# Reading a nanobody interface on a TetR/AcrR family regulator

The surface this binder covers combines a helical face with a neighbouring loop near the target's N-terminus. The helices carry a mixture of charged, polar and hydrophobic side chains, while the loop is largely nonpolar. The target is a TetR/AcrR family transcriptional regulator C-terminal domain-containing protein from Gammaproteobacteria, and the binder is a nanobody (VHH).

Target sequence: MRRHVAALLVPAATTPALPLKGRLRHVGQGILEHALQADTLAMMRLVVGTSNRTPLLAAEVNRIGWEGGFARVRSAILAGPDQPTDPDALARQFIDLVFAPHQLRALLGEDRGDLIQGIPARVEWGLRLVGVDGVR

Starting nanobody: EVQLVESGGGLVQPGGSLRLSCAASGRTFGLYSMGWFRQAPGQEREFVALIYRLGGITDYSDSAKGRFTISRDNAKNTVYLQMNSLKPEDTGVYFCAAIRSGILEFSYWGQGTQVTVSS

Predicted starting complex, target first:
Amino acid sequence: MRRHVAALLVPAATTPALPLKGRLRHVGQGILEHALQADTLAMMRLVVGTSNRTPLLAAEVNRIGWEGGFARVRSAILAGPDQPTDPDALARQFIDLVFAPHQLRALLGEDRGDLIQGIPARVEWGLRLVGVDGVR
Amino acid sequence: EVQLVESGGGLVQPGGSLRLSCAASGRTFGLYSMGWFRQAPGQEREFVALIYRLGGITDYSDSAKGRFTISRDNAKNTVYLQMNSLKPEDTGVYFCAAIRSGILEFSYWGQGTQVTVSS
């Protein structure tokens, strides 16, 4: 069986990207899945629980997480030809809407499996609120 | 590390139907959203349909909406494209692709299966 033949014949840079809505959906689901991983939650519990004693470390962890999430969403927006008017604004709005409560709910004891099941609905809500849902 | 093999292509008359299959082997099928793309000679590969790994959500190109249906069978590690009401404009090589979260990651592609729609 030939492996990777199509990838060798058609480089990723020349393959048309998904529509903008699809690119945002993919990255949004990925960010939330990562945020709900057991190792991620364990690290965040430690950071939150020690933040009064190590506030500079806690602030740095928070900054890296948010800047990393923004950068990933921005990269997904820029990866295709259908560009919004303001890619940076859309990326900020989307990450703020999609990320916010799910990790906190898990840290406060809500069942992780239920939260993972809710990822698609959360991402679709984010898409609707930033105006990329609907007829395209 | 993921191998994708398409089948089900062929010659069909306008208005006809075909069902494409894409068998996946290797790494865990459930880690990927699965899609179909197509390419006519001398043209760029274009998006046809995608089924997301979470929630069974699907996306279609404008030309595919209402005529094509993507589905997946996780037990068989297989994704399908049911193509109805085929038009000559649907002629091309159809490729299955596995797409990870985040659009910037490498995707795996099959070798393609030819679909020809003509009288």

All structures and binding outcomes here are computed, and none has been measured. Residues are numbered sequentially along each chain, without an antibody numbering scheme. Each trial mutates the baseline, the leading design at that point, and is compared with it.

## Trial 1: R100W

What happens when tryptophan replaces arginine in the binder's CDR3?

Prediction: R100W brings a large predicted loss. Arg100 only grazes the target's His26, yet the mutant cannot be placed reliably on the target. So faint a contact does not explain the result, though a rigid, bulky ring may disturb the loop. Arg100 stays.

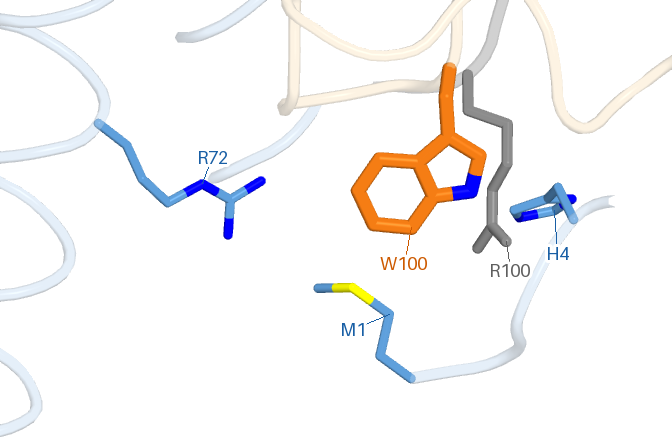
R100W near target Met1, His4 and Arg72, with the old side chain gray, the new one orange and target residues blue, as in all close-ups. Only one of the repeated predictions is pictured each time, with dashes for its possible hydrogen bonds; some don't hold up in repeat predictions, and the text doesn't count them.

## Trial 2: Y52G

How does the binder respond to glycine in place of a CDR2 tyrosine?

Prediction: Y52G makes the modelled interaction much weaker. Tyr52 hydrogen-bonds to the backbone of target Gly22 and rests against Arg25 and His26. Glycine has no side chain for either job, which probably explains why no convincing complex emerges. The baseline keeps tyrosine.

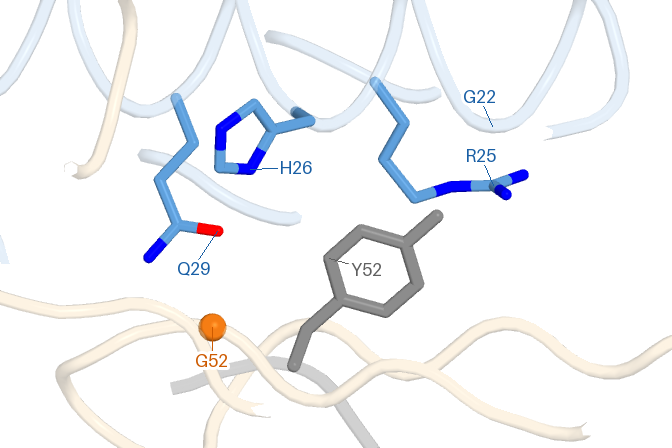
Y52G beside target Gly22, Arg25, His26 and Gln29.

## Trial 3: R53S

What does exchanging arginine for serine do at the next CDR2 position?

Prediction: R53S is strongly disfavored by the calculation. Arg53 forms a salt bridge with target Glu33, and the mutant's placement is uncertain. Serine is short and neutral, so the loss of that charge pair is the likely cause. Arg53 is retained.

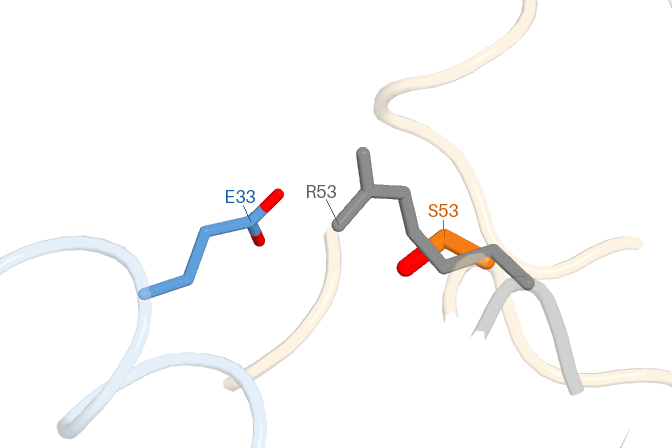
R53S with target Glu33.

## Trial 4: L104F

How does phenylalanine compare with leucine in CDR3?

Prediction: With L104F, predicted affinity falls sharply. Leu104 lies against target Ser75, whereas the mutant finds no dependable binding position. Both side chains are hydrophobic, so the difficulty may be the size and flat shape of the ring. The mutation is dropped.

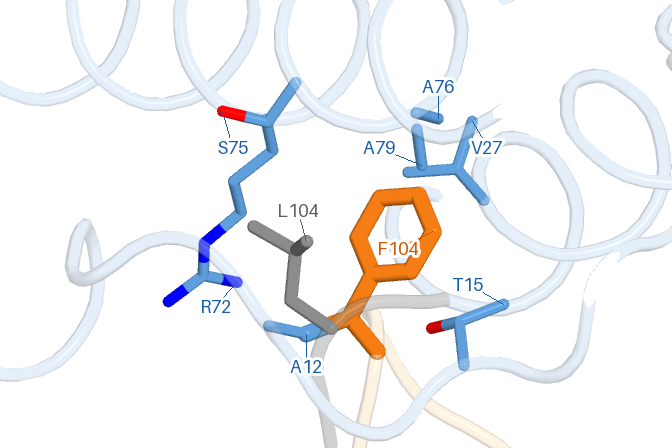
L104F amid target Ala12, Thr15, Val27, Arg72, Ser75, Ala76 and Ala79.

## Trial 5: L104Y

What about tyrosine at the same position?

Prediction: L104Y is predicted to be harmful, though less so than phenylalanine. Leucine's contact with target Ser75 again gives way to an uncertain complex. The hydroxyl may soften the penalty, but both results suggest that an aromatic ring fits poorly here. Leu104 stays.

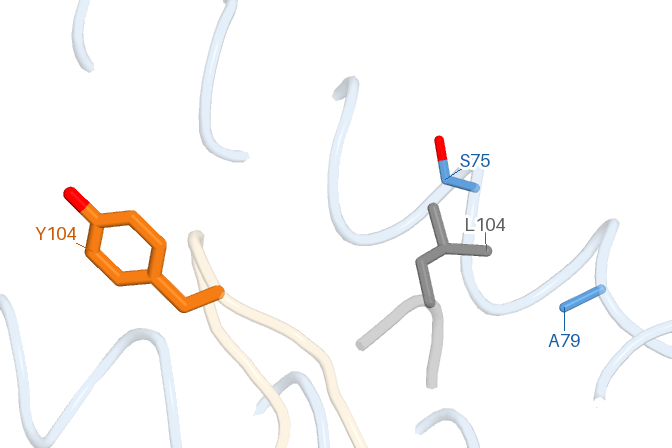
L104Y, overlaid on the baseline's pose, near target Ser75 and Ala79.

## Trial 6: I57D

What follows from changing a CDR2 isoleucine to aspartate?

Prediction: I57D causes a large predicted loss. Ile57 nestles against target Arg25, Pro120 and Glu124, and the mutant has no reliable placement. Aspartate could in principle pair with the arginine, but it probably sacrifices nonpolar contact and brings a negative charge too close to Glu124. The baseline is unchanged.

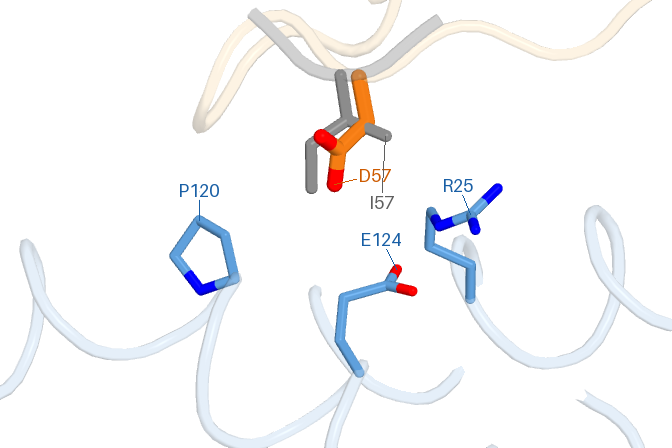
I57D with target Arg25, Pro120 and Glu124.

## Trial 7: I103A

What is the effect of trimming a CDR3 isoleucine to alanine?

Prediction: I103A gives a predicted gain. Ile103 has no consistent contact with the target, whereas Ala103 hydrogen-bonds through its backbone to target His26. The binder repositions, its Gly102 gains a backbone hydrogen bond to target Arg72, and its Leu54 loses touch with target Gln29.

A smaller side chain may let the loop's main chain approach the helices. I103A joins the baseline.

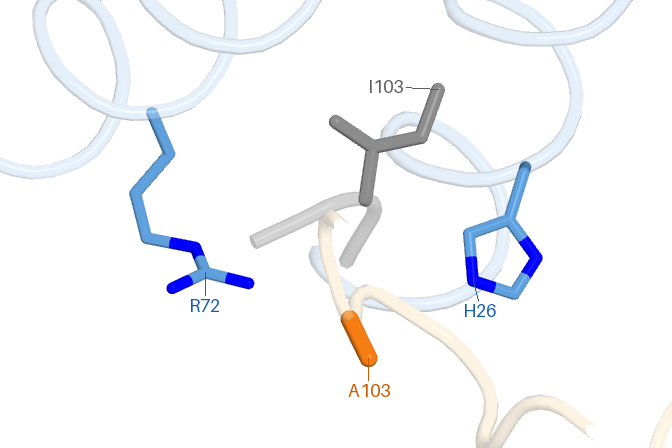
I103A near target His26 and Arg72, with the earlier binder overlaid on the new pose.

## Trial 8: L54Q

How does glutamine fare in place of leucine in CDR2?

Prediction: L54Q weakens the modelled interaction. Leu54 sits against target Glu33, Ile119 and Pro120, while the mutant's binding position is unresolved. A neutral amide plausibly matches the nonpolar Ile119 and Pro120 less well, without offering Glu33 an opposite charge in return. Leucine is kept.

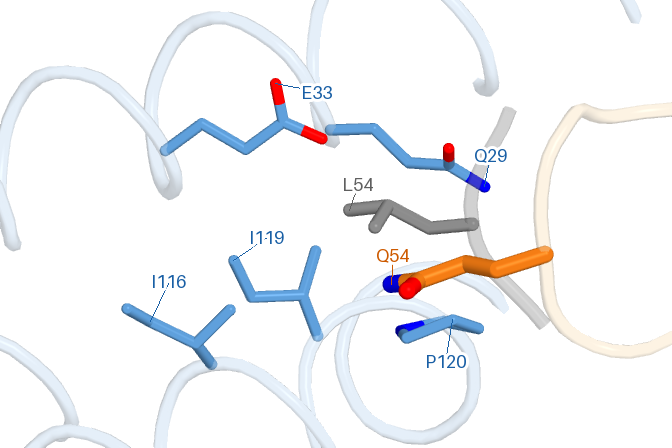
L54Q among target Gln29, Glu33, Ile116, Ile119 and Pro120.

## Trial 9: I57W

What does tryptophan do at CDR2 position 57?

Prediction: Predicted affinity falls with I57W. Trp57 touches the same target residues as isoleucine, namely Arg25, Pro120 and Glu124, so the contacts alone do not explain the drop. Its bulk may make the fit less comfortable. Ile57 remains.

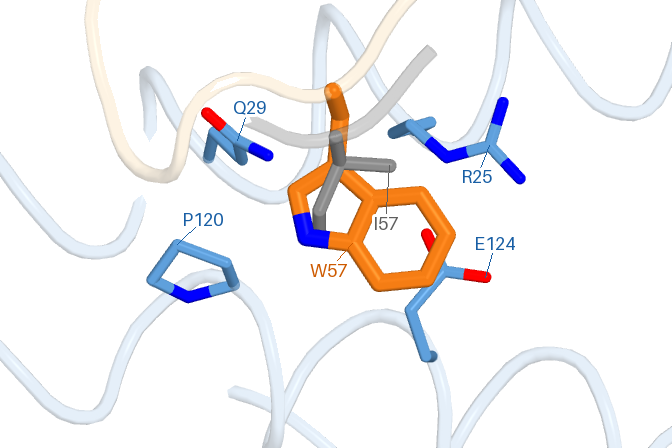
I57W beside target Arg25, Gln29, Pro120 and Glu124.

## Trial 10: R53K

How does lysine compare with arginine at CDR2 position 53?

Prediction: R53K is predicted to be harmless, with no clear benefit. Lys53 preserves the salt bridge to target Glu33 and also leans against that residue. Together with the serine result, this suggests that a long, positively charged side chain is what matters. The baseline keeps Arg53.

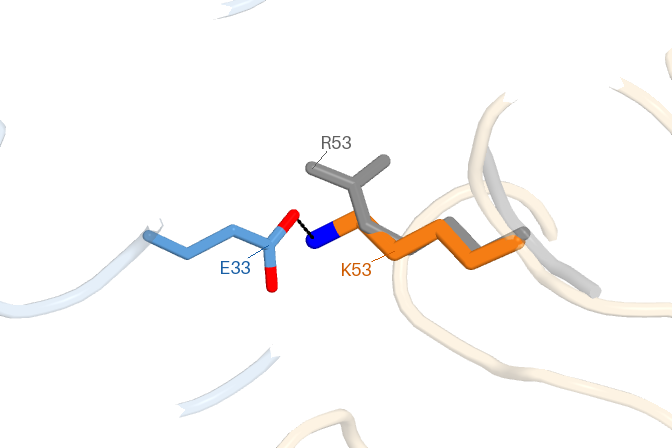
R53K with target Glu33.

## Trial 11: D59S

What happens when a CDR2 aspartate becomes serine?

Prediction: D59S is predicted to be very harmful. Asp59 makes a salt bridge with target Arg25, and the serine mutant yields no trustworthy complex. Serine can hydrogen-bond but cannot supply the negative charge that appears to secure this part of CDR2. Asp59 stays.

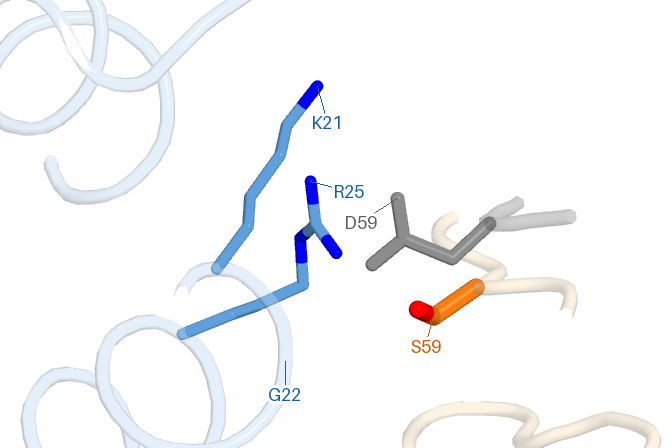
D59S near target Lys21, Gly22 and Arg25.

## Trial 12: L54R

What does arginine do at CDR2 position 54?

Prediction: L54R leaves predicted affinity about level. Arg54 gives up leucine's contacts with target Ile119 and Pro120, but stays against Glu33 and forms a salt bridge with it. The charge pair seems to repay the lost hydrophobic contact, which neutral glutamine could not do. With no net advantage, Leu54 is retained.

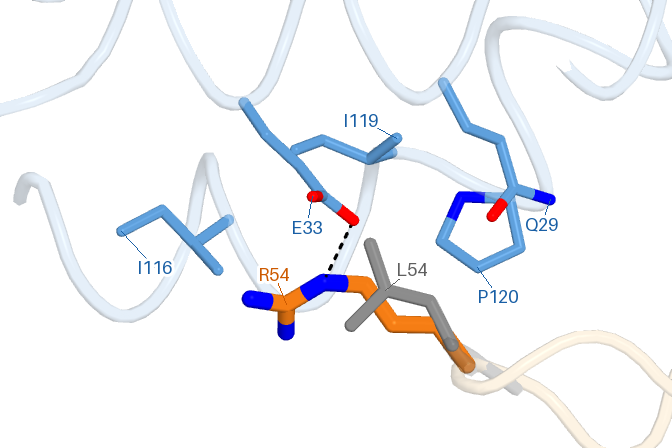
L54R among target Gln29, Glu33, Ile116, Ile119 and Pro120.

## Trial 13: I57P

How does proline behave at CDR2 position 57?

Prediction: I57P makes the modelled interaction much stronger. Pro57 keeps isoleucine's contacts with target Arg25 and Glu124 but lets go of Pro120. Nearby, the binder's Tyr52 now touches target Gln29, and its Gly55 makes a backbone hydrogen bond to the same residue.

Proline avoids both aspartate's charge and tryptophan's bulk, and its ring restricts the backbone, perhaps holding CDR2 in a shape that suits the helix. I57P is carried forward.

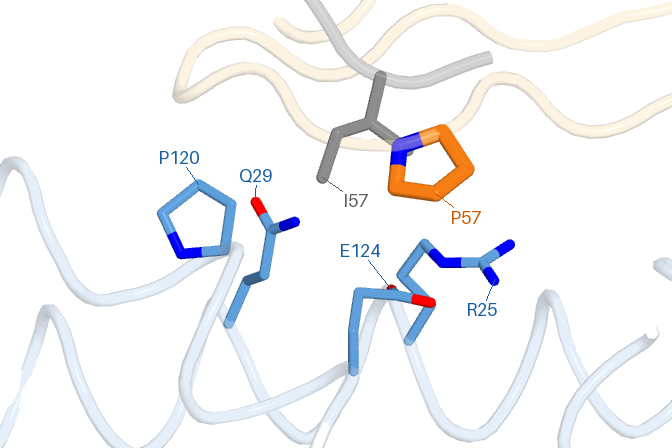
I57P beside target Arg25, Gln29, Pro120 and Glu124.

## Trial 14: Y32F, T58P and L104P

What comes of mutating CDR1, CDR2 and CDR3 together?

Prediction: Y32F, T58P and L104P are jointly favored by the calculation. In CDR1, neither Tyr32 nor Phe32 engages the target consistently. In CDR2, Pro58 only brushes target Arg25, as threonine does. In CDR3, Leu104, which by now lies against target Ala12, Ala13 and Thr14, becomes a proline that lightly skims Ala13, Thr14 and Thr15.

These contacts do not account for the gain. The prolines may stiffen their loops, but no single mutation can take the credit. All three enter the baseline.

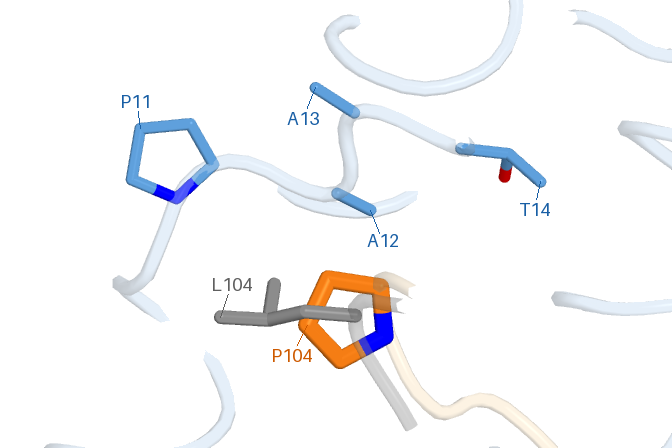
L104P near target Pro11, Ala12, Ala13 and Thr14.

## Trial 15: I99K

What is the effect of lysine in place of isoleucine at CDR3 position 99?

Prediction: With I99K, predicted affinity drops steeply. Lys99 keeps isoleucine's contact with target His26 and adds a hydrogen bond to it, but the binder settles differently. Its Phe47 trades target Pro19 for Pro16, Leu50 leaves target Leu18, and Phe37 meets target Thr15. The binder's Tyr52 switches its hydrogen bond from the backbone of Gly22 to that of His26.

The new contacts apparently cannot make up for the disrupted ones. Ile99 stays.

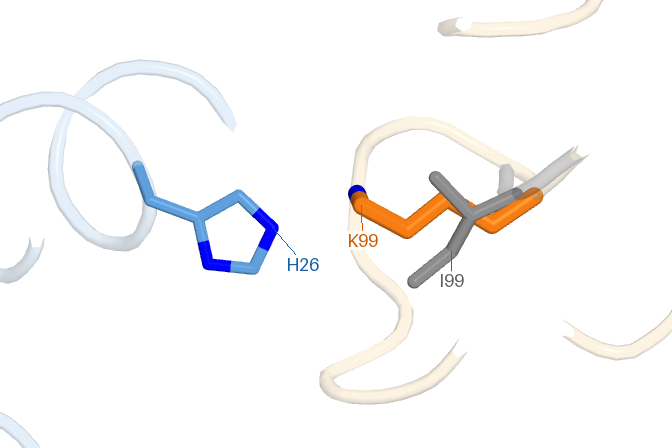
I99K with target His26, the earlier binder overlaid on the new pose.

## Trial 16: S107P

What does proline do in place of serine near the end of CDR3?

Prediction: S107P is essentially neutral in the calculation. Neither Ser107 nor Pro107 has a lasting contact with the target, so adding a proline does not by itself appear to be enough. The baseline keeps serine.

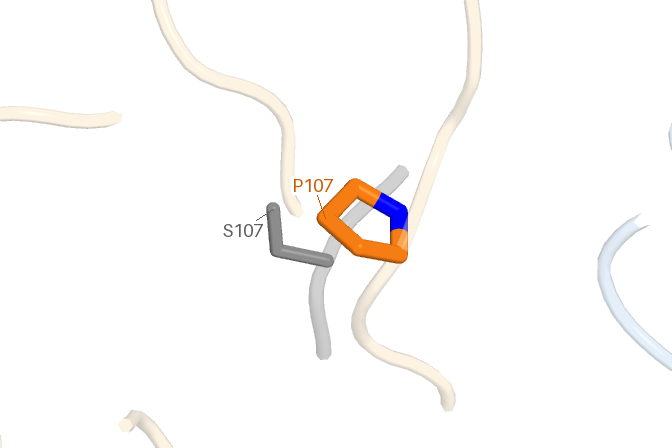
S107P, with no target residue close enough to draw.

## Trial 17: Y52A, D59H and P104L

How do two CDR2 mutations combine with a return to leucine in CDR3?

Prediction: Y52A, D59H and P104L together produce a large predicted loss. Ala52 lacks tyrosine's hydrogen bond to target Gly22 and its contacts with Arg25 and His26, and merely grazes Gln29. His59 exchanges the salt bridge to target Arg25 for a hydrogen bond, and touches Pro19, Lys21 and Gly22. Leu104 rests on target Ser75 and Ala76, away from the loop that proline skims.

The binder also moves: its Arg45 meets target Pro16, Phe106 meets target Leu18, and Arg100 makes a backbone hydrogen bond to target His26. Trials 2 and 11 make positions 52 and 59 plausible causes, but the individual effects cannot be separated. None of the three is kept.

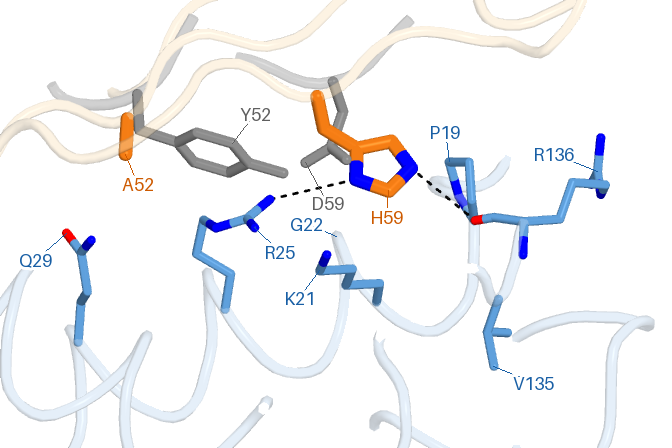
D59H and Y52A with target Pro19, Lys21, Gly22, Arg25, Gln29, Val135 and Arg136.

## What this target wants from a binder

The best design overall comes from trial 14 and carries Y32F, I57P, T58P, I103A and L104P. It shows a large predicted gain over the starting nanobody, and its interface is modelled with confidence.

Final nanobody: EVQLVESGGGLVQPGGSLRLSCAASGRTFGLFSMGWFRQAPGQEREFVALIYRLGGPPDYSDSAKGRFTISRDNAKNTVYLQMNSLKPEDTGVYFCAAIRSGAPEFSYWGQGTQVTVSS

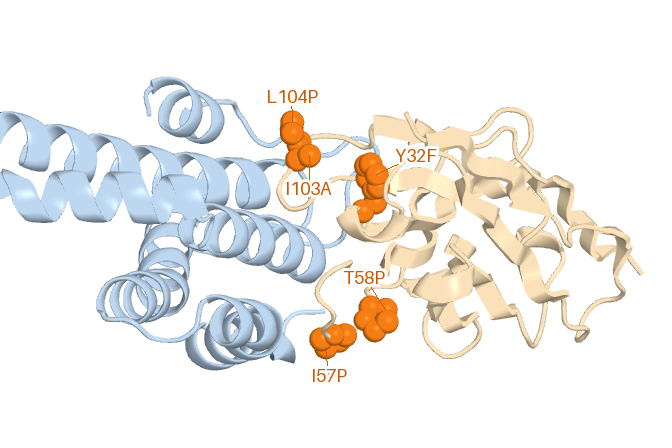
The whole final complex, with the target pale blue, the binder pale orange and side chains that differ from the start as orange spheres.

In CDR2, the predictions favor opposite charges for the target's charged residues: arginine or lysine at binder position 53 for Glu33, and aspartate at 59 for Arg25. They favor tyrosine at 52, which covers Arg25, His26 and Gln29 while hydrogen-bonding to Gly22's backbone. Position 54 accepts leucine for hydrophobic contact or arginine for a salt bridge, and 57 does best with compact, rigid proline.

In CDR3, they favor nonpolar Ile99 against target His26 and a small residue at 103. In the final model, the backbones of binder Gly102 and Ala103 hydrogen-bond to His26, Gly102 also reaches target Arg72, and Ser101 hydrogen-bonds to target Glu33. The hydrophobic binder residues Phe47 and Leu50 cover the target's loop around Leu18, though neither is tested by mutation.

The predictions argue against stripping the side chain from binder position 52, removing the charge at 53 or 59, and placing glutamine at 54, aspartate at 57 or lysine at 99. They also disfavor tryptophan at 57 or 100 and aromatic rings at 104.